Q: The target is an anti-sigma-factor antagonist from Rhodospirillales.

Target sequence: MECTSQAIGGDLIFTLSGRMTFKDHKQFRNVLQDVSKNVYQRAIFDLNRLEFIDSFGVGMLLIVKDAAETRSKSVVLRKPQGQVEHMVQIAKLAKLFTVE

Starting minibinder: SREEEAEERVKKIKEVWKRAKEIAKGVDPNDEESRKEGAKKVLDFKKENLPADDELIYGLKGLAKLILNGNFDIEKVEKEVEEYMEEVLKEASQ

Co-folded model of the target and the binder:
Amino acid sequence: MECTSQAIGGDLIFTLSGRMTFKDHKQFRNVLQDVSKNVYQRAIFDLNRLEFIDSFGVGMLLIVKDAAETRSKSVVLRKPQGQVEHMVQIAKLAKLFTVE
Amino acid sequence: SREEEAEERVKKIKEVWKRAKEIAKGVDPNDEESRKEGAKKVLDFKKENLPADDELIYGLKGLAKLILNGNFDIEKVEKEVEEYMEEVLKEASQ
Repeated sequence: MECTSQAIGGDLIFTLSGRMTFKDHKQFRNVLQDVSKNVYQRAIFDLNRLEFIDSFGVGMLLIVKDAAETRSKSVVLRKPQGQVEHMVQIAKLAKLFTVE
Repeated sequence: SREEEAEERVKKIKEVWKRAKEIAKGVDPNDEESRKEGAKKVLDFKKENLPADDELIYGLKGLAKLILNGNFDIEKVEKEVEEYMEEVLKEASQ
């Protein structure tokens, strides 16, 4: 998984590409740290280029949601495609996240 | 040694997965209350048995969400866990 971040206005934007699986747990700690301590109104996960996510990846997104919610910040999942869109659907993530 | 630590980690992963699989197998996916109860059991097990910074928390949280929604596939999750165990051993040998 490749992940870059950018702050634009009140948005903290994480752009993800490749595959989000158990192998990415250490990299994801950096994302979680940013969500837990940075200044923002919304955390955005841009999934347009993410090709694959497994149940570990779903769990990672859920943990980020909990961390942001603790600070009263919203989390947006942006443009899931293909297999990732399917996982977003079967995990019912639209009930917890804003999916755009 | 790194290899001994990796083998102990794999043993832990197997123990955690064994319990999670037992809970998942006890769920009737057609019964909403059974799904809710199973998801809660996985989350309670996670909270009671793993430190907050253990990466297995991600897998258990993802599994609980899929159980709740009746969309879990035990064989697929087992394959994900097996791939993780293989990576743990591979990384220790590098």

All structures and binding changes here are computed predictions, not laboratory measurements. What does E55D+Y84S do to the binder?

A: Predicted affinity falls sharply. In binder helix 3, the shorter Asp55 keeps target His25 and adds Lys26 and a salt bridge to Arg29. In helix 4, Ser84 still meets target Phe22 but has no ring to lay against it. The whole binder shifts, and either mutation could be responsible.

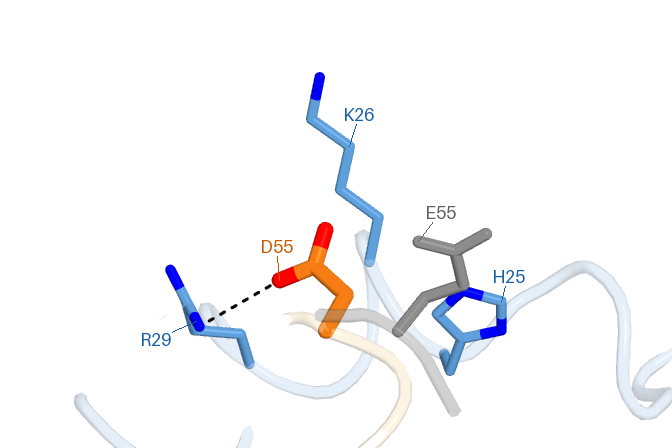
E55D near target His25, Lys26 and Arg29, with the old binder overlaid on the new pose, the old side chain gray, the new one orange and target residues blue. These views use one predicted model apiece and draw its polar contacts as dashes; the text follows the consensus of the predictions, so the two can differ.

Q: What about K76Q+E80D+E87M, all in helix 4?

A: This mutant also brings a large fall in predicted affinity. Binder position 76 has no lasting target contact either way. Asp80 keeps the hydrogen bonds to target Ser55 and remains near the like-charged Asp54, while Met87 retains target Lys23 but loses Phe22. That loss or the shorter acid may be costly.

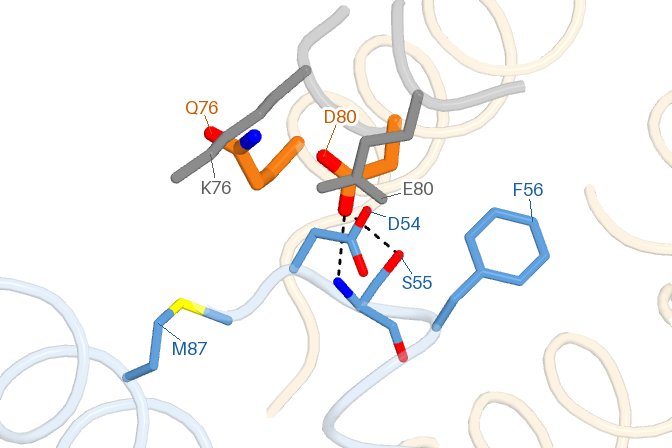
E80D and K76Q, with target Asp54, Ser55, Phe56 and Met87.

Q: And E55W+Y58I?

A: Predicted affinity falls steeply. Binder Trp55 leaves target His25 for Phe22 and Phe56. Binder Ile58 also loses His25 and gains Phe56, while keeping target Phe28, Gly59, Met60 and Ile63. Simply making these positions more hydrophobic does not appear to be enough.

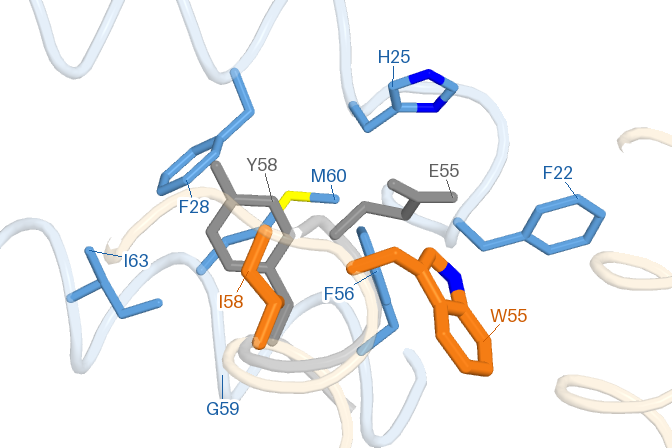
Y58I and E55W, with target Phe22, His25, Phe28, Phe56 and Ile63.

Q: How does K65M+E83Q+E87K fare?

A: Its predicted affinity falls. In binder helix 3, Met65 keeps target Leu62 and Ala91 and adds Leu96. Gln83 and Lys87 both lose touch with target Phe22, although Lys87 hydrogen-bonds to the target's Lys23 backbone. Uncovering Phe22 may outweigh the gains.

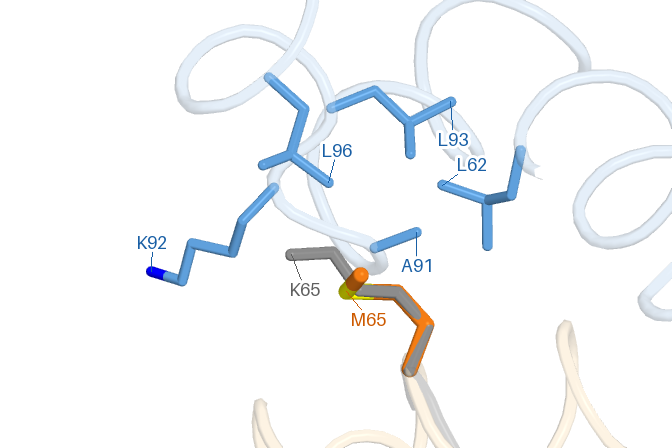
K65M beside target Leu62, Ala91 and Leu96.

Q: What happens with Y84W+E87D?

A: Predicted affinity falls again. The binder's larger Trp84 reaches target Phe56 as well as Phe22, and Asp87 forms a salt bridge with target Lys23 but no longer reaches Phe22. An exposed ion pair may be a poor trade for covering a ring, though the mutations' effects cannot be separated.

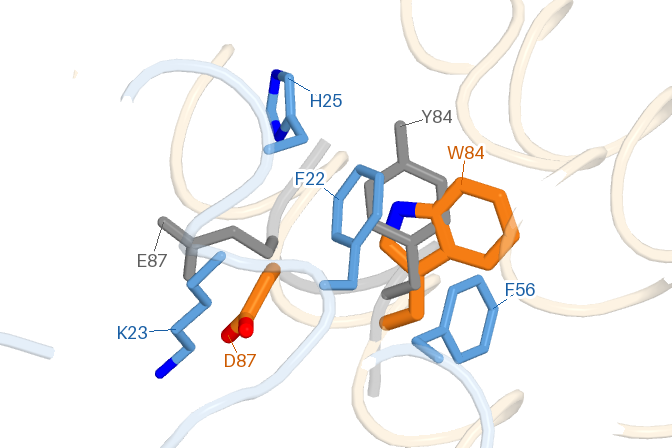
Y84W and E87D, with target Phe22, Lys23 and Phe56.

Q: What does D54Q do alone?

A: It makes predicted affinity fall. The binder's Asp54 lies in a loop without a regular target partner, and Gln54 only grazes target Ile63. Binder Tyr58 loses target His25 and binder Lys61 loses target Leu62, so the effect may be indirect, but the contacts give no clear cause.

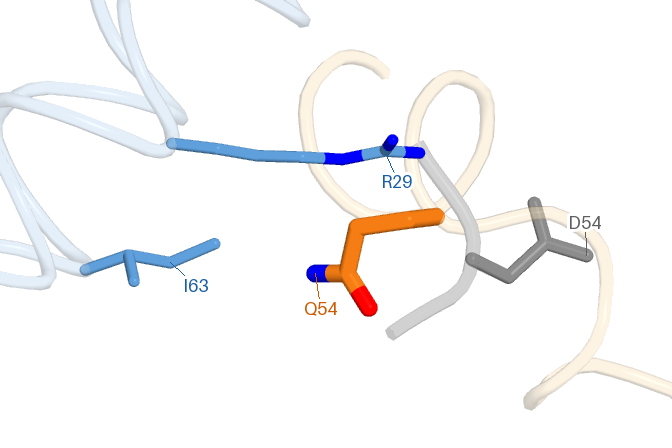
D54Q, with target Arg29 and Ile63.

Q: How about Y58F+V77F+E87Y?

A: Predicted affinity rises, and this mutant replaces the starting design as the parent sequence. Binder Phe58 keeps the tyrosine's partners and adds target Arg29. In helix 4, Val77 only brushes target Ser55, whereas Phe77 rests against Ser55 and Phe56. Binder Tyr87 keeps target Phe22 and Lys23. The added rings plausibly suit these target phenylalanines, but no single mutation can take the credit.

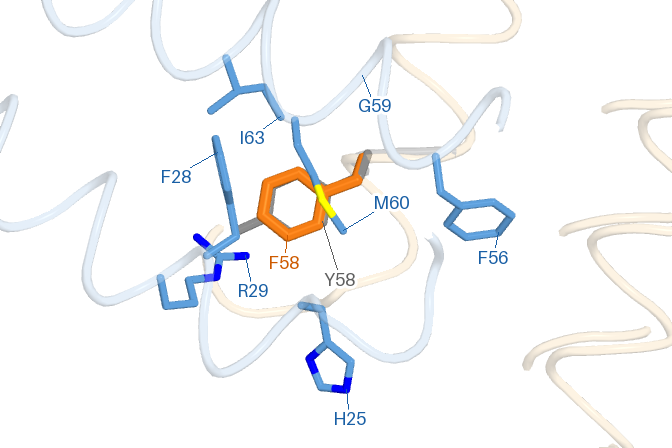
Y58F among target His25, Phe28, Arg29, Met60 and Ile63.

Q: What does E55P do to that parent sequence?

A: Predicted affinity rises, so Pro55 is carried forward. It touches target His25 just as the glutamate does. Elsewhere, binder Phe58 and Tyr84 gain target Phe56 and binder Leu66 gains target Met87, while some contacts with target Gly59 and Leu62 disappear. Proline often suits the start of a helix, and may settle helix 3 into a better fit.

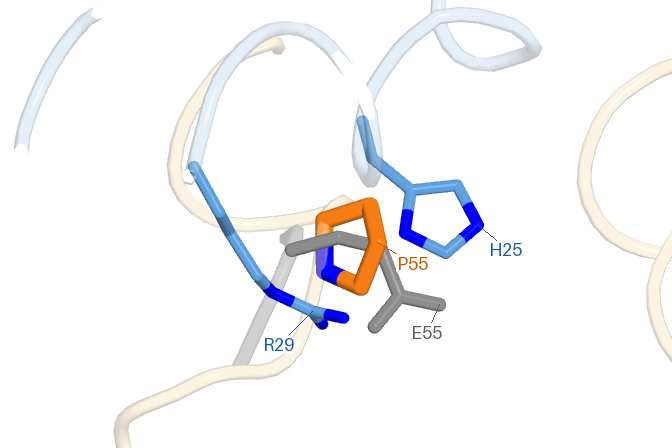
E55P beside target His25 and Arg29.

Q: And F58Y+E80M?

A: There is a steep fall in predicted affinity. Binder Tyr58 loses target Phe28. Met80 removes the charge repulsion with target Asp54, but also the hydrogen bonds to the side chain and backbone of target Ser55. Losing that polar anchor is a likely cause.

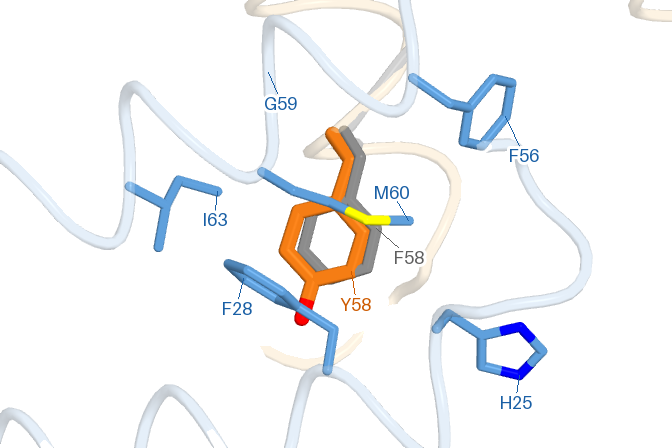
F58Y, with target His25, Phe28, Phe56, Met60 and Ile63.

Q: What comes of L63N+E83I?

A: Predicted affinity falls, although binder position 63 still skims target Ser55 and position 83 still meets target Phe22. Binder Leu66 and Tyr87 lose target Met87 and His25, respectively. Asparagine favors helices less than leucine does and might unsettle helix 3.

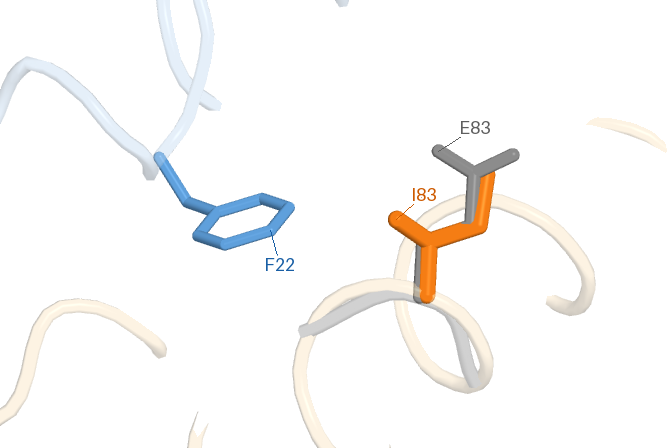
E83I beside target Phe22.

Q: What about F58Y+N69E?

A: Predicted affinity rises, and both mutations enter the parent sequence. Binder Tyr58 has the same partners as Phe58. In helix 3, Glu69 gives up the asparagine's hydrogen bond to the target's Ala91 backbone, stays against Lys92 and forms a salt bridge with Lys95. An acid plausibly suits these lysines, though the restored hydroxyl may also contribute.

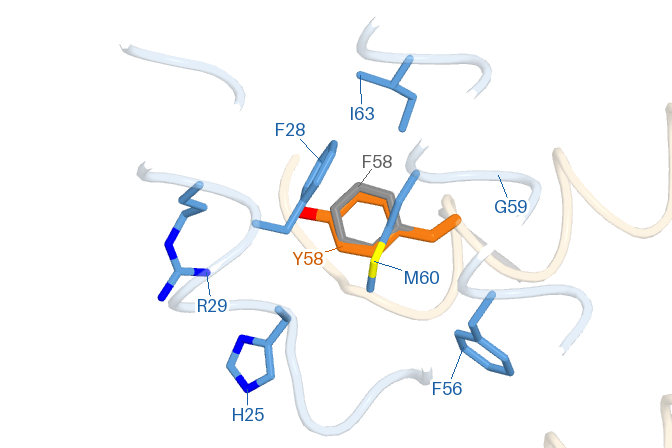
F58Y among target His25, Phe28, Phe56, Met60 and Ile63.

Q: How does Y84N compare?

A: Predicted affinity falls. Binder Asn84 still touches target Phe22 and Phe56, but a small polar amide probably covers them less well than a ring. Nearby, binder Glu83 loses Phe22, and binder Tyr87 loses a hydrogen bond to target His25.

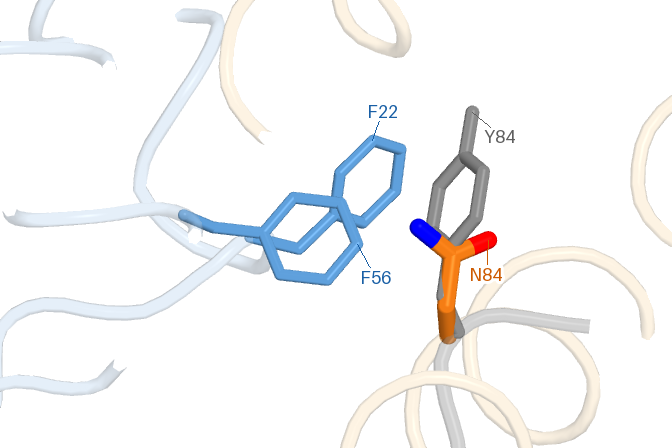
Y84N, with target Phe22 and Phe56.

Q: And L56E+Y58H+E69M, all in helix 3?

A: Predicted affinity falls a long way. Of the tyrosine's target partners, binder His58 keeps only Phe28. Met69 leaves the target lysines for Leu62 and Leu96, and position 56 grazes target Phe22 instead of Phe56. The binder sits differently, perhaps because both ends of the helix lose their hold.

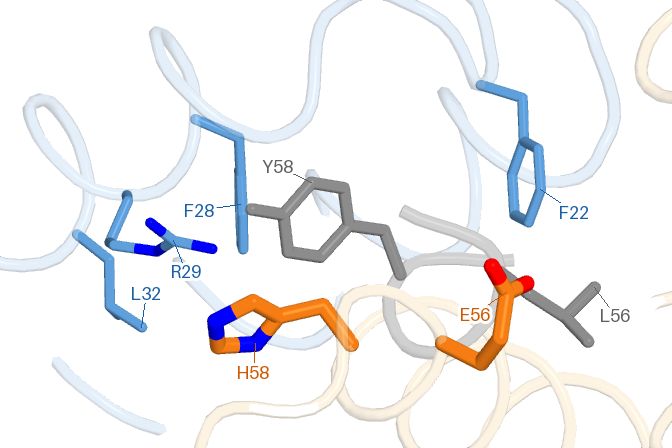
Y58H and L56E, with target Phe22, Phe28, Arg29 and Leu32 and the old binder overlaid on the new pose.

Q: What is the effect of G62Q+E80Y?

A: Predicted affinity falls sharply. Gly62 in binder helix 3 lies close to target Ser55, Val58 and Gly59, and glutamine presses against the first two, possibly crowding them. Binder Tyr80 keeps the glutamate's neighbors but, like Met80, loses the hydrogen bonds to target Ser55.

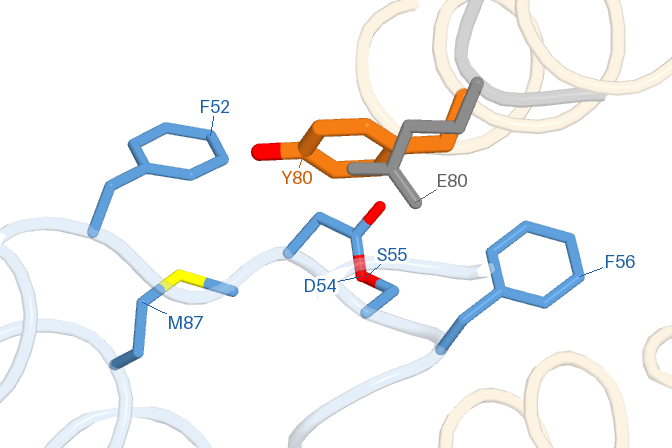
E80Y beside target Asp54, Ser55 and Phe56.

Q: How does N30D+Y58V+E69N do?

A: Its predicted affinity falls. Binder loop position 30 has no stable target contact. Val58 keeps target Met60 and Ile63 and adds Gly59, but loses the rings of His25, Phe28 and Phe56. Asn69 trades the salt bridge for its earlier bond to target Ala91. Either interface change could matter.

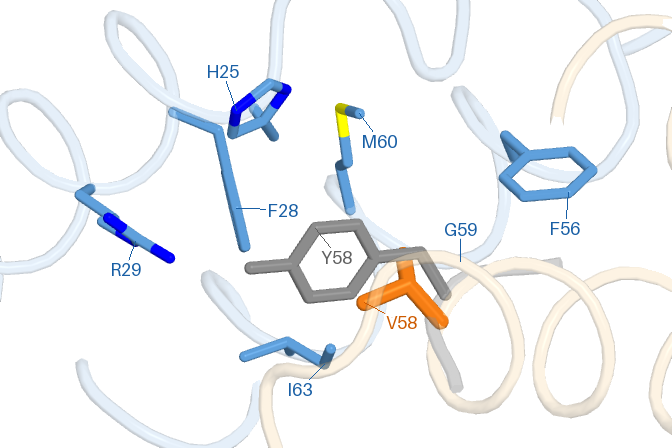
Y58V, with target His25, Phe28, Phe56, Gly59, Met60 and Ile63.

Q: What about Y58F+K65R+E69M?

A: Predicted affinity holds about level, and the parent sequence stays. Binder Phe58 keeps the same partners. Met69 loses the salt bridge to target Lys95, while Arg65 keeps target Leu62 and adds hydrogen bonds to the Ala91 and Lys92 backbone. These changes may offset each other, so the salt bridge seems replaceable.

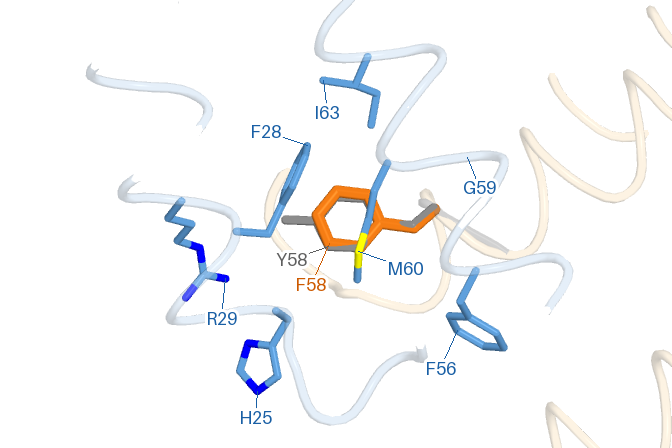
Y58F, with target His25, Phe28, Phe56, Met60 and Ile63.

Q: And Y84F by itself?

A: Predicted affinity falls. Binder Phe84 still lies against target Phe22 and Phe56, lacking only the hydroxyl. Farther off, binder Lys61 gains contacts, including a salt bridge to target Asp66, and binder Lys65 loses target Leu93. The hydroxyl appears to matter, but the contacts do not show why.

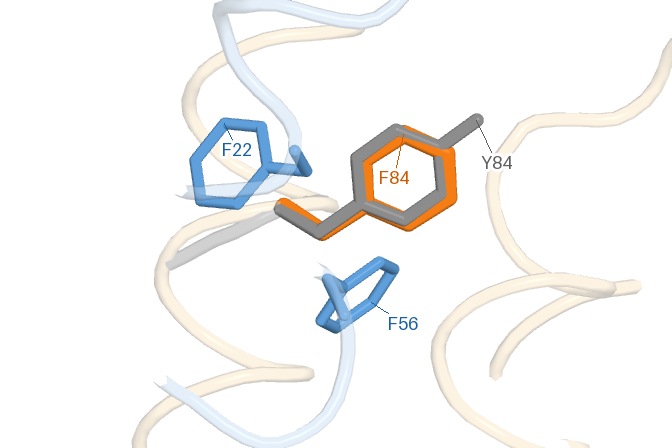
Y84F beside target Phe22 and Phe56.

Q: What does L56I+G59Y+K65L do?

A: Predicted affinity falls heavily. Binder Ile56, like leucine, only brushes target Phe56, and Leu65 swaps target Leu93 for Leu96. Tyr59 puts a bulky ring against target Ser55 and Phe56, which glycine just skims. That bulk may wedge the surfaces apart, as binder Tyr87 also loses target His25.

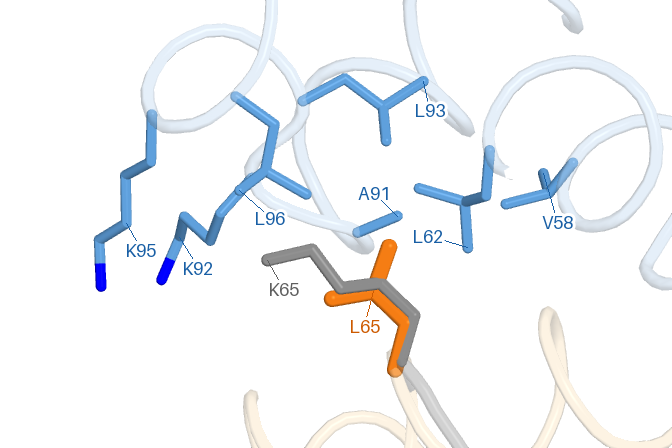
K65L, with target Leu62, Ala91, Leu93 and Leu96.

Q: Which design is best overall?

A: It is the parent sequence carrying E55P+N69E+V77F+E87Y, with position 58 back at tyrosine. Its predicted affinity is far above the starting design's, and its interface is modelled with confidence.

Final sequence: SREEEAEERVKKIKEVWKRAKEIAKGVDPNDEESRKEGAKKVLDFKKENLPADDPLIYGLKGLAKLILEGNFDIEKFEKEVEEYMEYVLKEASQ

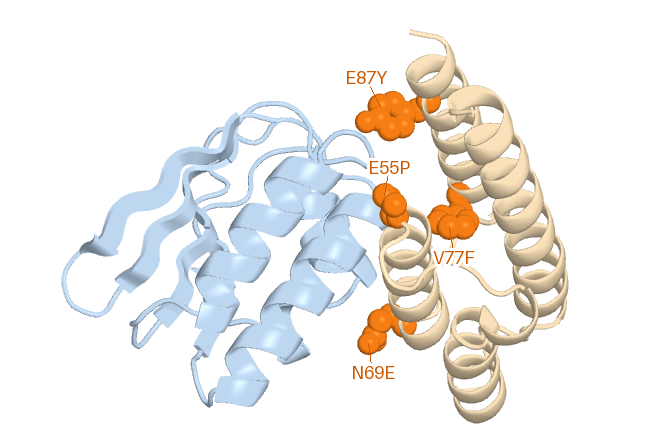
The final complex, with the target pale blue, the binder pale orange and side chains that differ from the start as orange spheres.

Q: What does this target want from a binder?

A: The predictions favor aromatic side chains on binder helices 3 and 4. Tyrosine or phenylalanine at 58 covers target His25, Phe28, Phe56, Met60 and Ile63, and tyrosine specifically suits 84, against target Phe22 and Phe56. Binder Phe77 and Tyr87 extend this surface, though neither is tested alone, and Pro55 helps on its own.

They also favor keeping binder Glu80 bonded to target Ser55, and binder Lys65, Leu66 and Asn71 against the target patch around Ile90 and Ala91. Binder Glu69 suits target Lys95, although Arg65 with Met69 and Phe58 does about as well.

The changes to avoid are small or branched side chains or histidine at binder position 58, replacing Tyr84 or Glu80, and adding bulk at Gly59 or Gly62. Apart from Tyr84, these cautions come from combined mutations and are less certain.